Interviewer: A tyrosine sits on one helix of our target, with a glycine and an arginine about a turn further along. The protein is Csm2, a CRISPR system Cms protein from Negativicutes, and the binder is a 78-residue minibinder.

The target sequence: MENIVDKAELAIKSIGKPDKNNPNKLYIKLKTNQIRKILTAVNILKNKVDIYKIAKSKEKKLDEELQLDEELQMEIEFLRVNMSYQAGRDNLVREFIEKADLLNMVKDINGDIKAFEKFCKYVEALVAFHKFYGGQDK

The starting design: SSEEREELRKRVIRMLERFIELLKLDPDDEDFKQLAKYVKELLEFVKKDRLSFIALVEAEKEIEEDEEKAEKKMKKKQ

The two are predicted to dock like this:
């Protein structure tokens, strides 16, 4: 988990440029609404996965290697497809997705609930660091 | 509301197909080539009938915006 947080910080810093007037500060062109749109989609899926885990715990099979069902895996694949489309629409979003390695991380989830939850925390960290390092609505 | 969703889905499919053809009008534009690749992937996903009504409404909005941007870019090249 801490490795994923450090990765998120580095990714956000990598899309920033030194401020012309203060080289110790970063200027990040990527807008808050662009990154929060991704977080919103992720959180909707996280809620569905949480419900799925509760339903499976009632079957007393949670300790076995629980996998996401086909419907949830398809919804995660749609997240990847939508991020690819957003990268095609906007060069700032493309740089962010590439530097944060988002498409590969989603691909590597491969139905693994723990990998999905790790990805969710990573996206939360990306949003937090974007705000911390001065991402603006403008 | 099931009928409304299906009509919207069919409309989004037609919009995506039209958008792909628009992007082909400038085959040497590397941005258009790349965008067409992503639009084709989205089209295949919409055809699988997995999107909610709200997701389809959002897609319709974004596709309209992107078509306008592409048309403006092509007019500037004339």
């Amino acid at each position: 988990m801490e490795n994923i947080v450090d990765k998120a910080e580095l990714a956000i810093k990598s899309i920033g440029k030194p401020d012309k007037n203060n080289p110790n500060k970063l200027y990040i062109k990527l807008k808050t609404n662009q990154i929060r749109k991704i977080l919103t989609a992720v959180n909707i899926l996280k809620n569905k996965v949480d419900i799925y885990k509760i339903a499976k715990s009632k079957e007393k099979k949670l300790d076995e290697e629980l996998q996401l069902d086909e419907e949830l895996q398809m919804e995660i694949e749609f997240l990847r497809v939508n991020m690819s489309y957003q990268a095609g629409r906007d060069n700032l979003v493309r740089e962010f997705i590439e530097k944060a390695d988002l498409l590969n991380m989603v691909k590597d989830i491969n139905g693994d609930i723990k990998a999905f939850e790790k990805f969710c925390k990573y996206v939360e960290a990306l949003v937090a660091f974007h705000k911390f390092y001065g991402g603006q609505d403008k | 509301s099931s009928e409304e969703r299906e009509e919207l889905r069919k409309r989004v499919i037609r919009m995506l197909e039209r958008f792909i053809e628009l992007l082909k009008l400038d085959p040497d534009d590397e941005d258009f080539k790349q965008l067409a690749k992503y639009v084709k992937e989205l089209l295949e996903f919409v055809k699988k009938d997995r999107l909610s009504f709200i997701a389809l409404v959002e897609a319709e909005k974004e596709i309209e915006e992107d078509e306008e941007k592409a048309e403006k870019k092509m007019k500037k090249k004339q």

What does the starting complex look like?

Designer: Every structure and outcome here is computed, and nothing is measured. The starting design has no reliable placement on the target, so there are no contacts to describe.

Interviewer: The first trial is I63F, in the binder's third helix. What is your verdict?

Designer: Unfavourable; predicted binding goes down. The change puts an aromatic ring in place of a branched side chain, but neither version docks convincingly, so contacts can't explain the drop. The start remains the running best.

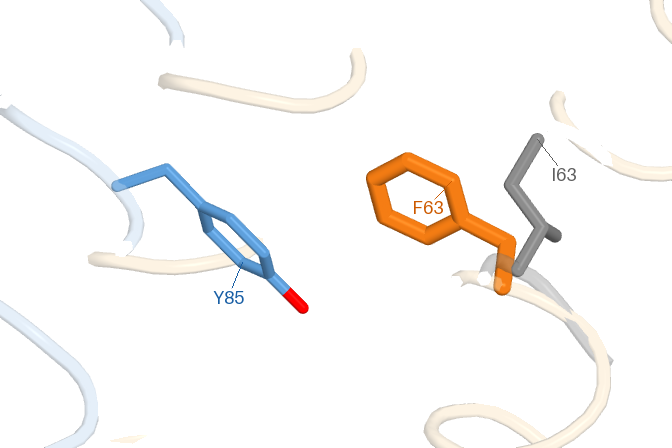
I63F near target Y85, with the old binder laid onto the new pose, the old side chain gray, the new one orange and the target's residues blue. Only one of the repeated predictions is pictured each time, with dashes for its possible hydrogen bonds; some don't hold up in repeat predictions, and the text doesn't count them.

Interviewer: What are L42V in helix 2 and I63S likely to do together?

Designer: Likely diminish binding. Both shrink a hydrophobic side chain, and serine adds polarity. The binder's position stays uncertain, and neither change is kept.

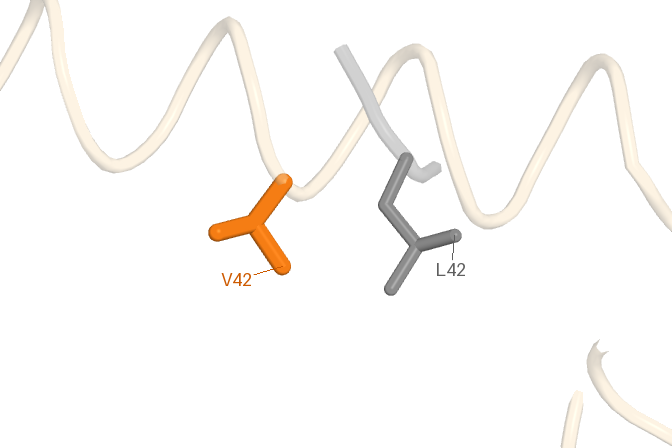
L42V, with the old binder laid onto the new pose and no target residue close enough to draw.

Interviewer: Would you expect L35E, V39D and E41Y in helix 2, with E65Q in helix 3, to loosen the hold?

Designer: Yes, it is predicted to loosen, so we stay with the start. Two greasy side chains a turn apart become acids, which are costly to bury, though without a trustworthy pose that is only a possible cause.

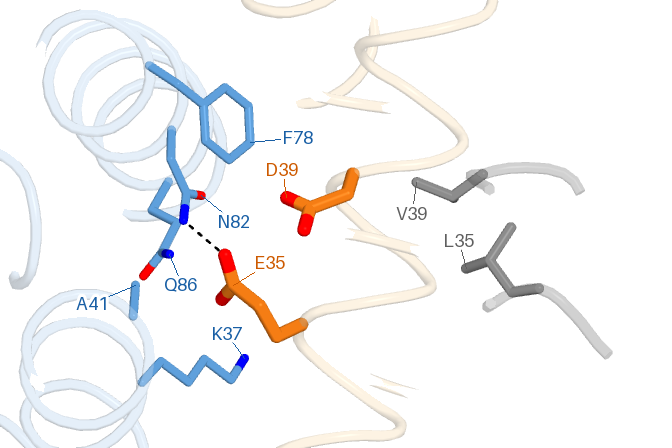
L35E and V39D with target K37, A41, F78, N82 and Q86, the old binder laid onto the new pose.

Interviewer: Would F19M, L35Q, L51F and D66N disrupt binding?

Designer: Yes, modelled binding is weaker, and the set is dropped. These changes span all three helices and a loop, and there is no settled interface to show which one matters.

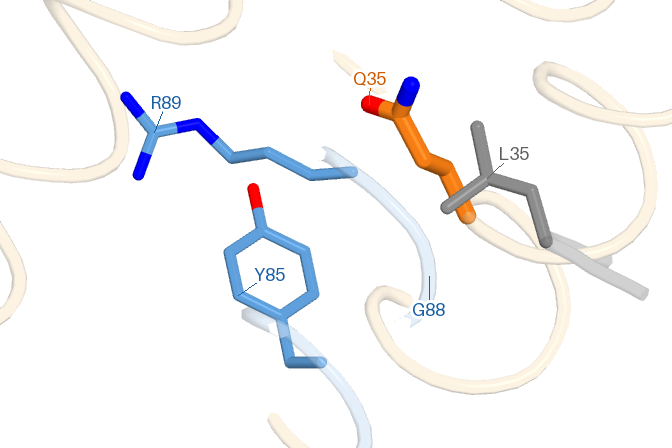
L35Q with target Y85, G88 and R89.

Interviewer: Is the Y38F variant predicted to bind more strongly?

Designer: No, it appears comparable. Removing the hydroxyl from this helix 2 ring leaves the docking unresolved, and the start is still the running best.

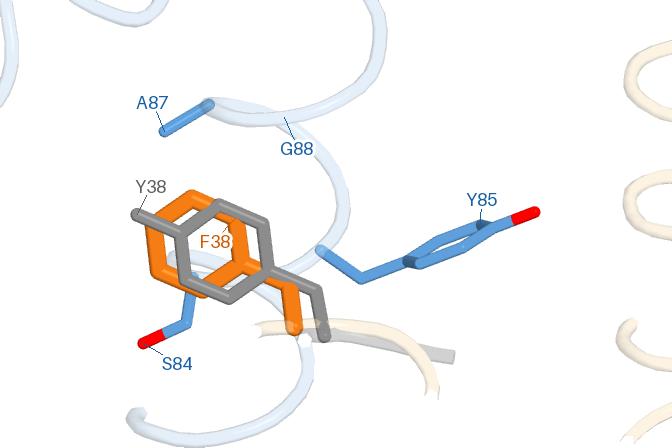
Y38F with target S84, Y85, A87 and G88.

Interviewer: How would you judge R50M, in the loop between helices 2 and 3?

Designer: Unfavourable; computed binding falls. A positive side chain becomes a neutral, hydrophobic one, again with no dependable contacts to interpret. The arginine stays.

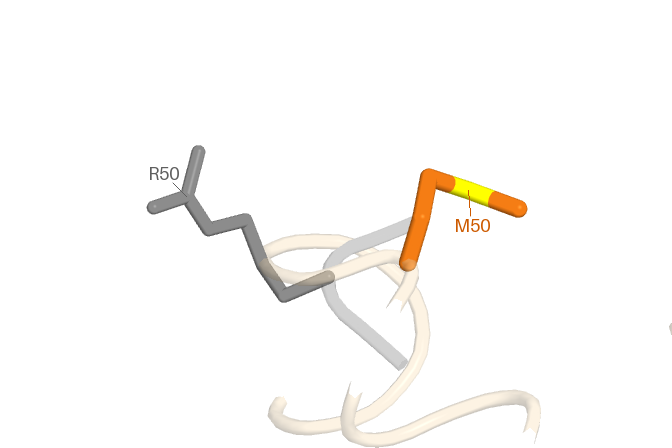
R50M, with the old binder laid onto the new pose and no target residue within drawing distance.

Interviewer: What is the likely effect of Q34I, R50K, I54K and I63V?

Designer: A large gain in predicted binding, and the binder now has a defined pose. Its I34, on helix 2, rests against target R94, and K50 in the loop lies against target M74. On helix 3, V63 just grazes target Y85, while K54 makes no consistent contact.

Arginine and lysine both have hydrocarbon stems, which may explain those pairings with nonpolar partners. No single change can take the credit, and all four enter the new running best.

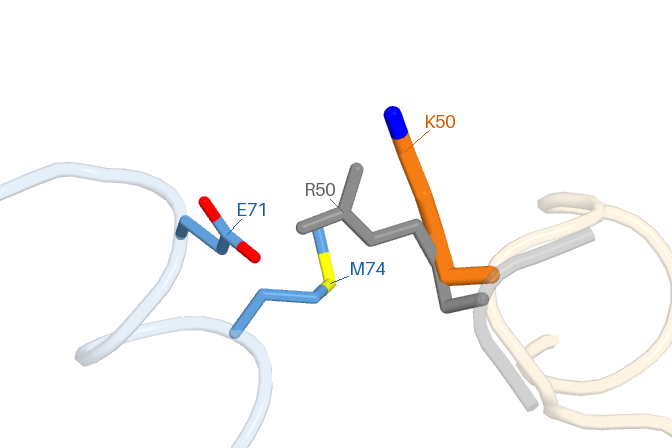
R50K with target E71 and M74.

Interviewer: Would L35F loosen that design's hold?

Designer: No, it is predicted to tighten it greatly. Phenylalanine meets the same target residues as leucine: Y85, G88 and R89. Glycine has no side chain, so a broad ring may cover the surface there more fully. Elsewhere, binder D31 gains a hydrogen bond to target N91, and binder D66 settles against target Y85. F35 is carried forward.

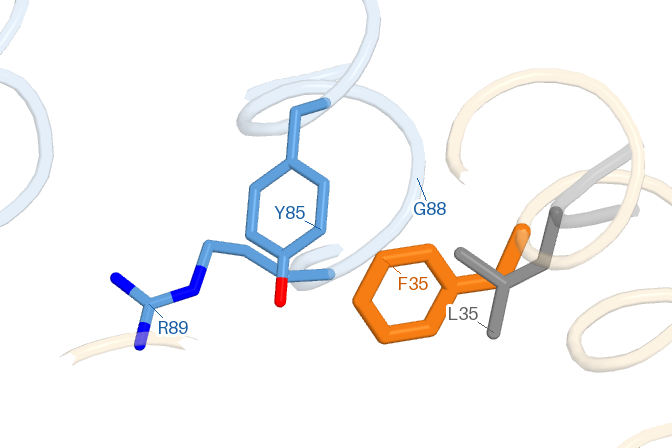
L35F with target Y85, G88 and R89.

Interviewer: Would D66V, in helix 3, disrupt binding?

Designer: Yes, severely, according to the prediction. In the running best, D66 lies against target Y85 and R89, hydrogen bonding to the tyrosine and forming a salt bridge with the arginine. Valine can make neither bond, and the variant has no clear placement. That suggests the carboxylate helps anchor this helix, and D66 stays.

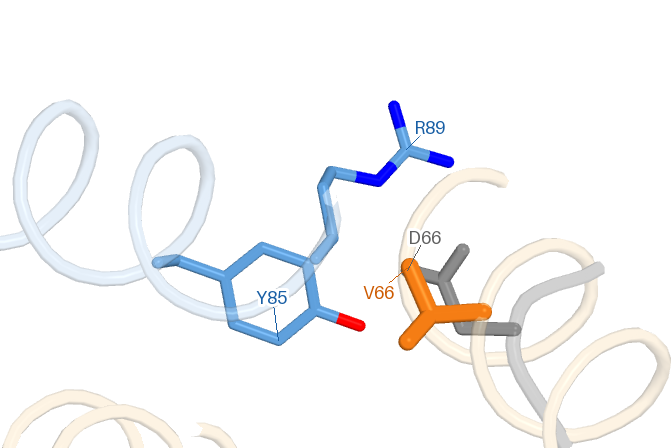
D66V with target Y85 and R89, the variant laid onto the earlier design's pose.

Interviewer: Is E62A, a turn earlier, predicted to bind more strongly?

Designer: No, it looks about the same. E62 forms salt bridges with target K37 and R89, hydrogen bonds to Q86, and leans on Y85 and R89. Alanine keeps only a faint touch on Y85. Perhaps those polar bonds barely repay the cost of taking glutamate out of water. A well-connected residue can thus be dispensable, though the running best retains E62.

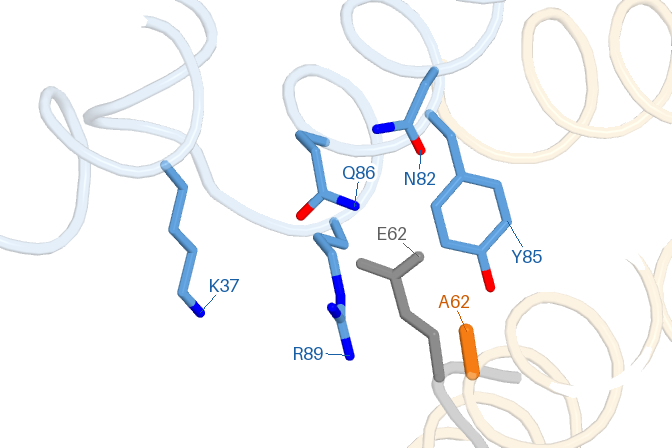
E62A with target K37, N82, Y85, Q86 and R89.

Interviewer: What verdict would you give F19H, F45N, E62T and D66E together?

Designer: Strongly unfavourable; predicted binding drops and the pose becomes unreliable, so none is kept. Binder F45 normally covers target M74, E77, F78 and V81, a mostly greasy patch that asparagine should suit poorly. D66E keeps the charge but lengthens its reach to target Y85 and R89. Those seem likelier causes, since binder F19 only brushes Y85 and position 62 tolerates alanine, but the trial doesn't separate them.

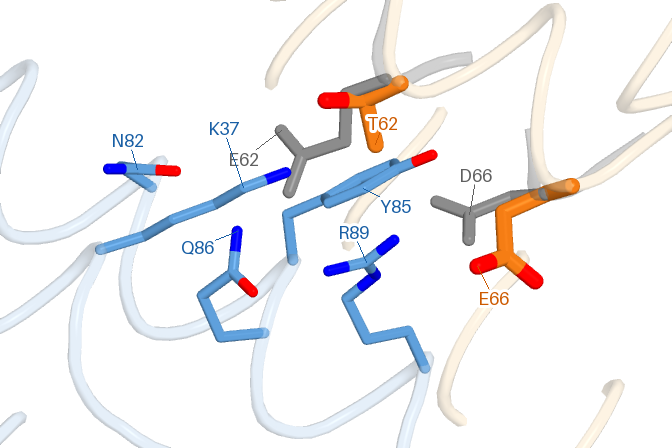
E62T and D66E with target K37, N82, Y85, Q86 and R89, the variant laid onto the earlier design's pose.

Interviewer: What are E41M, L42A, F45M and L51F likely to do?

Designer: Diminish predicted binding sharply, leaving no credible docking. In the running best, E41 forms a salt bridge with target R80, L42 sits against target V81 and Y85, and L51 meets target F78. The changes remove that charge, shorten L42, enlarge L51 and take away the F45 ring. All the replacements are nonpolar, so greasiness alone seems insufficient. The set is discarded.

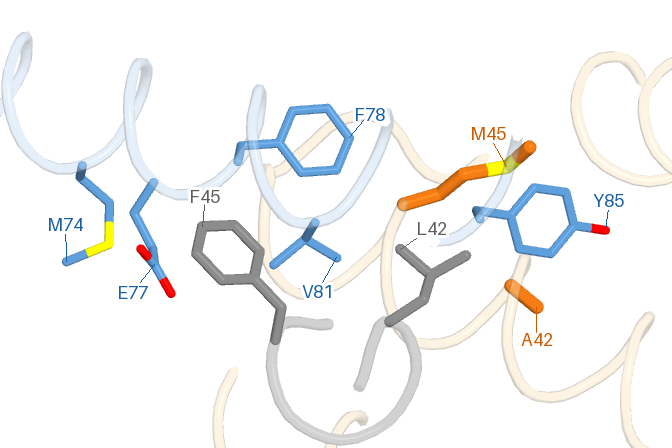
F45M and L42A with target M74, E77, F78, V81 and Y85, the variant laid onto the earlier design's pose.

Interviewer: Would you expect F19E, E41Y, L51M and K69W to loosen the hold?

Designer: Yes, the modelled hold is much looser, and the placement is in doubt. Binder K69, on helix 3, sits near the like charge of target R89, so replacing it might relieve repulsion. But E41Y gives up the salt bridge to target R80, F19E puts an acid in a formerly nonpolar spot near Y85, and L51M alters the side chain facing F78. Any of the four could contribute, and the running best stands.

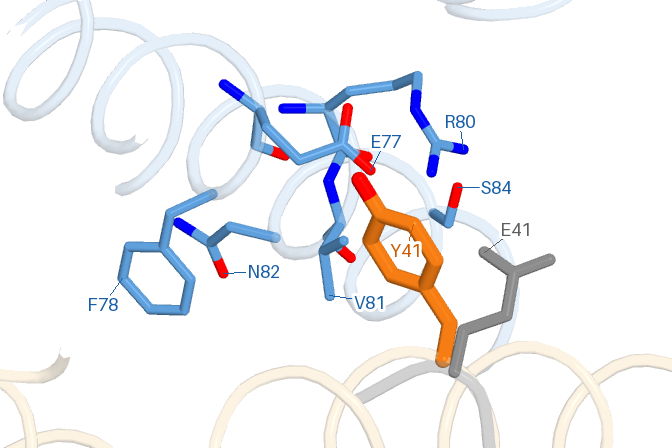
E41Y with target E77, F78, R80, V81, N82 and S84, the variant laid onto the earlier design's pose.

Interviewer: Would F35M disrupt binding?

Designer: Yes, computed binding is far weaker. Methionine still reaches target Y85, G88 and R89, but binder D31 loses its hydrogen bond to target N91. That bond appears with phenylalanine and is missing with leucine too, so the rigid ring may seat this end of helix 2 better than either chain. F35 stays.

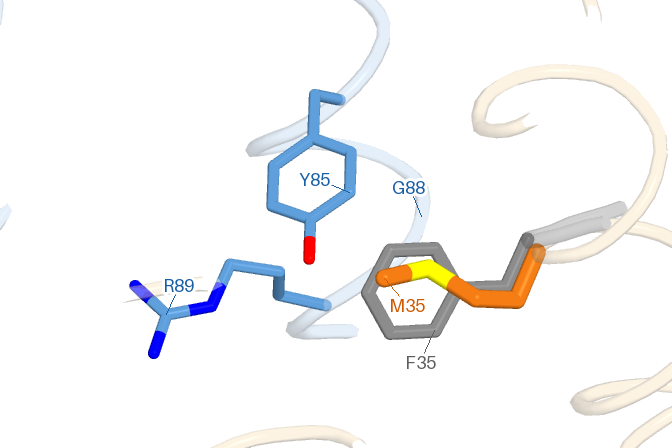
F35M with target Y85, G88 and R89.

Interviewer: Is the variant with F19L in helix 1 and V39A in helix 2 predicted to bind more strongly?

Designer: Yes, it appears stronger and becomes the running best. L19 nestles against target Y85, which F19 only skimmed, and A39 keeps valine's contact with that ring. The smaller pair may give the tyrosine a better fit, though their effects can't be separated. The gain comes even as binder E62 loses its salt bridge to target R89 and binder D66 stops packing against Y85.

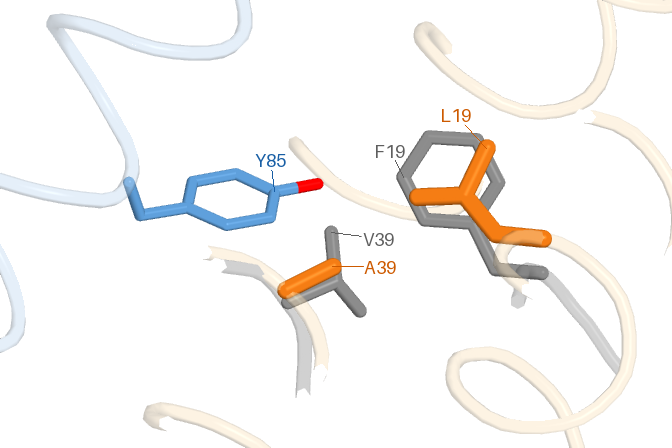
V39A and F19L with target Y85.

Interviewer: What is your verdict on F35N?

Designer: Unfavourable; expected binding goes down, so it isn't adopted. Asparagine touches target G88 but loses Y85 and R89, and binder L19 also comes away from Y85. A short polar side chain seems unable to span the surface that the ring covers.

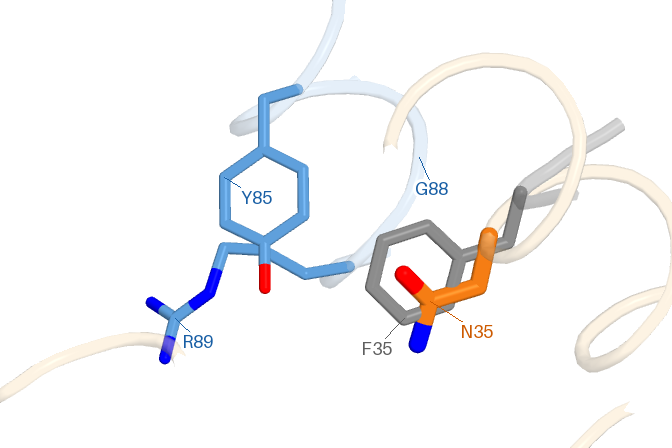
F35N with target Y85, G88 and R89.

Interviewer: Which design is best overall?

Designer: The one carrying F19L, Q34I, L35F, V39A, R50K, I54K and I63V. It has a confidently modelled interface and is predicted to bind far better than the start.

Its sequence: SSEEREELRKRVIRMLERLIELLKLDPDDEDFKIFAKYAKELLEFVKKDKLSFKALVEAEKEVEEDEEKAEKKMKKKQ

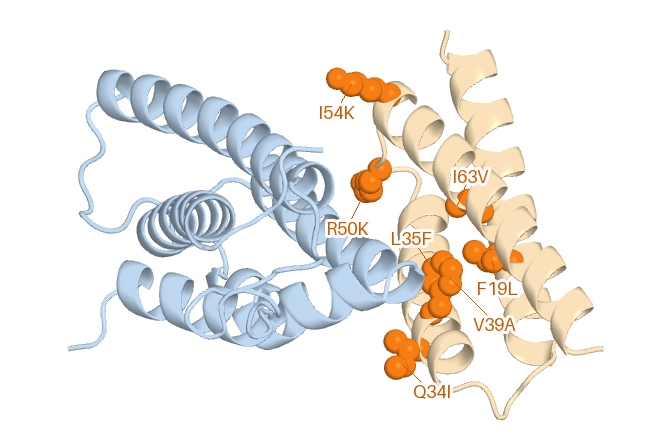
The whole final complex, with the target pale blue, the binder pale orange and side chains that differ from the start as orange spheres.

Interviewer: So what does this target want from a binder?

Designer: The predictions favor a fitted hydrophobic surface around target Y85. The clearest preference is phenylalanine at binder position 35, lying across Y85, G88 and R89, while binder L19, A39 and L42 also surround the tyrosine. They favor aspartate at position 66 too, bonding to both Y85 and R89.

Further along, binder F45, K50, L51 and A55 cover the patch around target M74, F78 and V81. Binder Y38 lies on target S84 and A87, and binder I34 on target R94. The binder's acids meet the target's arginines: D31 with R94, E41 with R80, and E65 with R89. These roles are less certain, since they rest mostly on modelled contacts and grouped changes. Position 62 looks more forgiving, accepting alanine.

The predictions argue against flexible or polar replacements for F35, against valine at 66, and against combinations that remove the F45 ring or the E41 charge.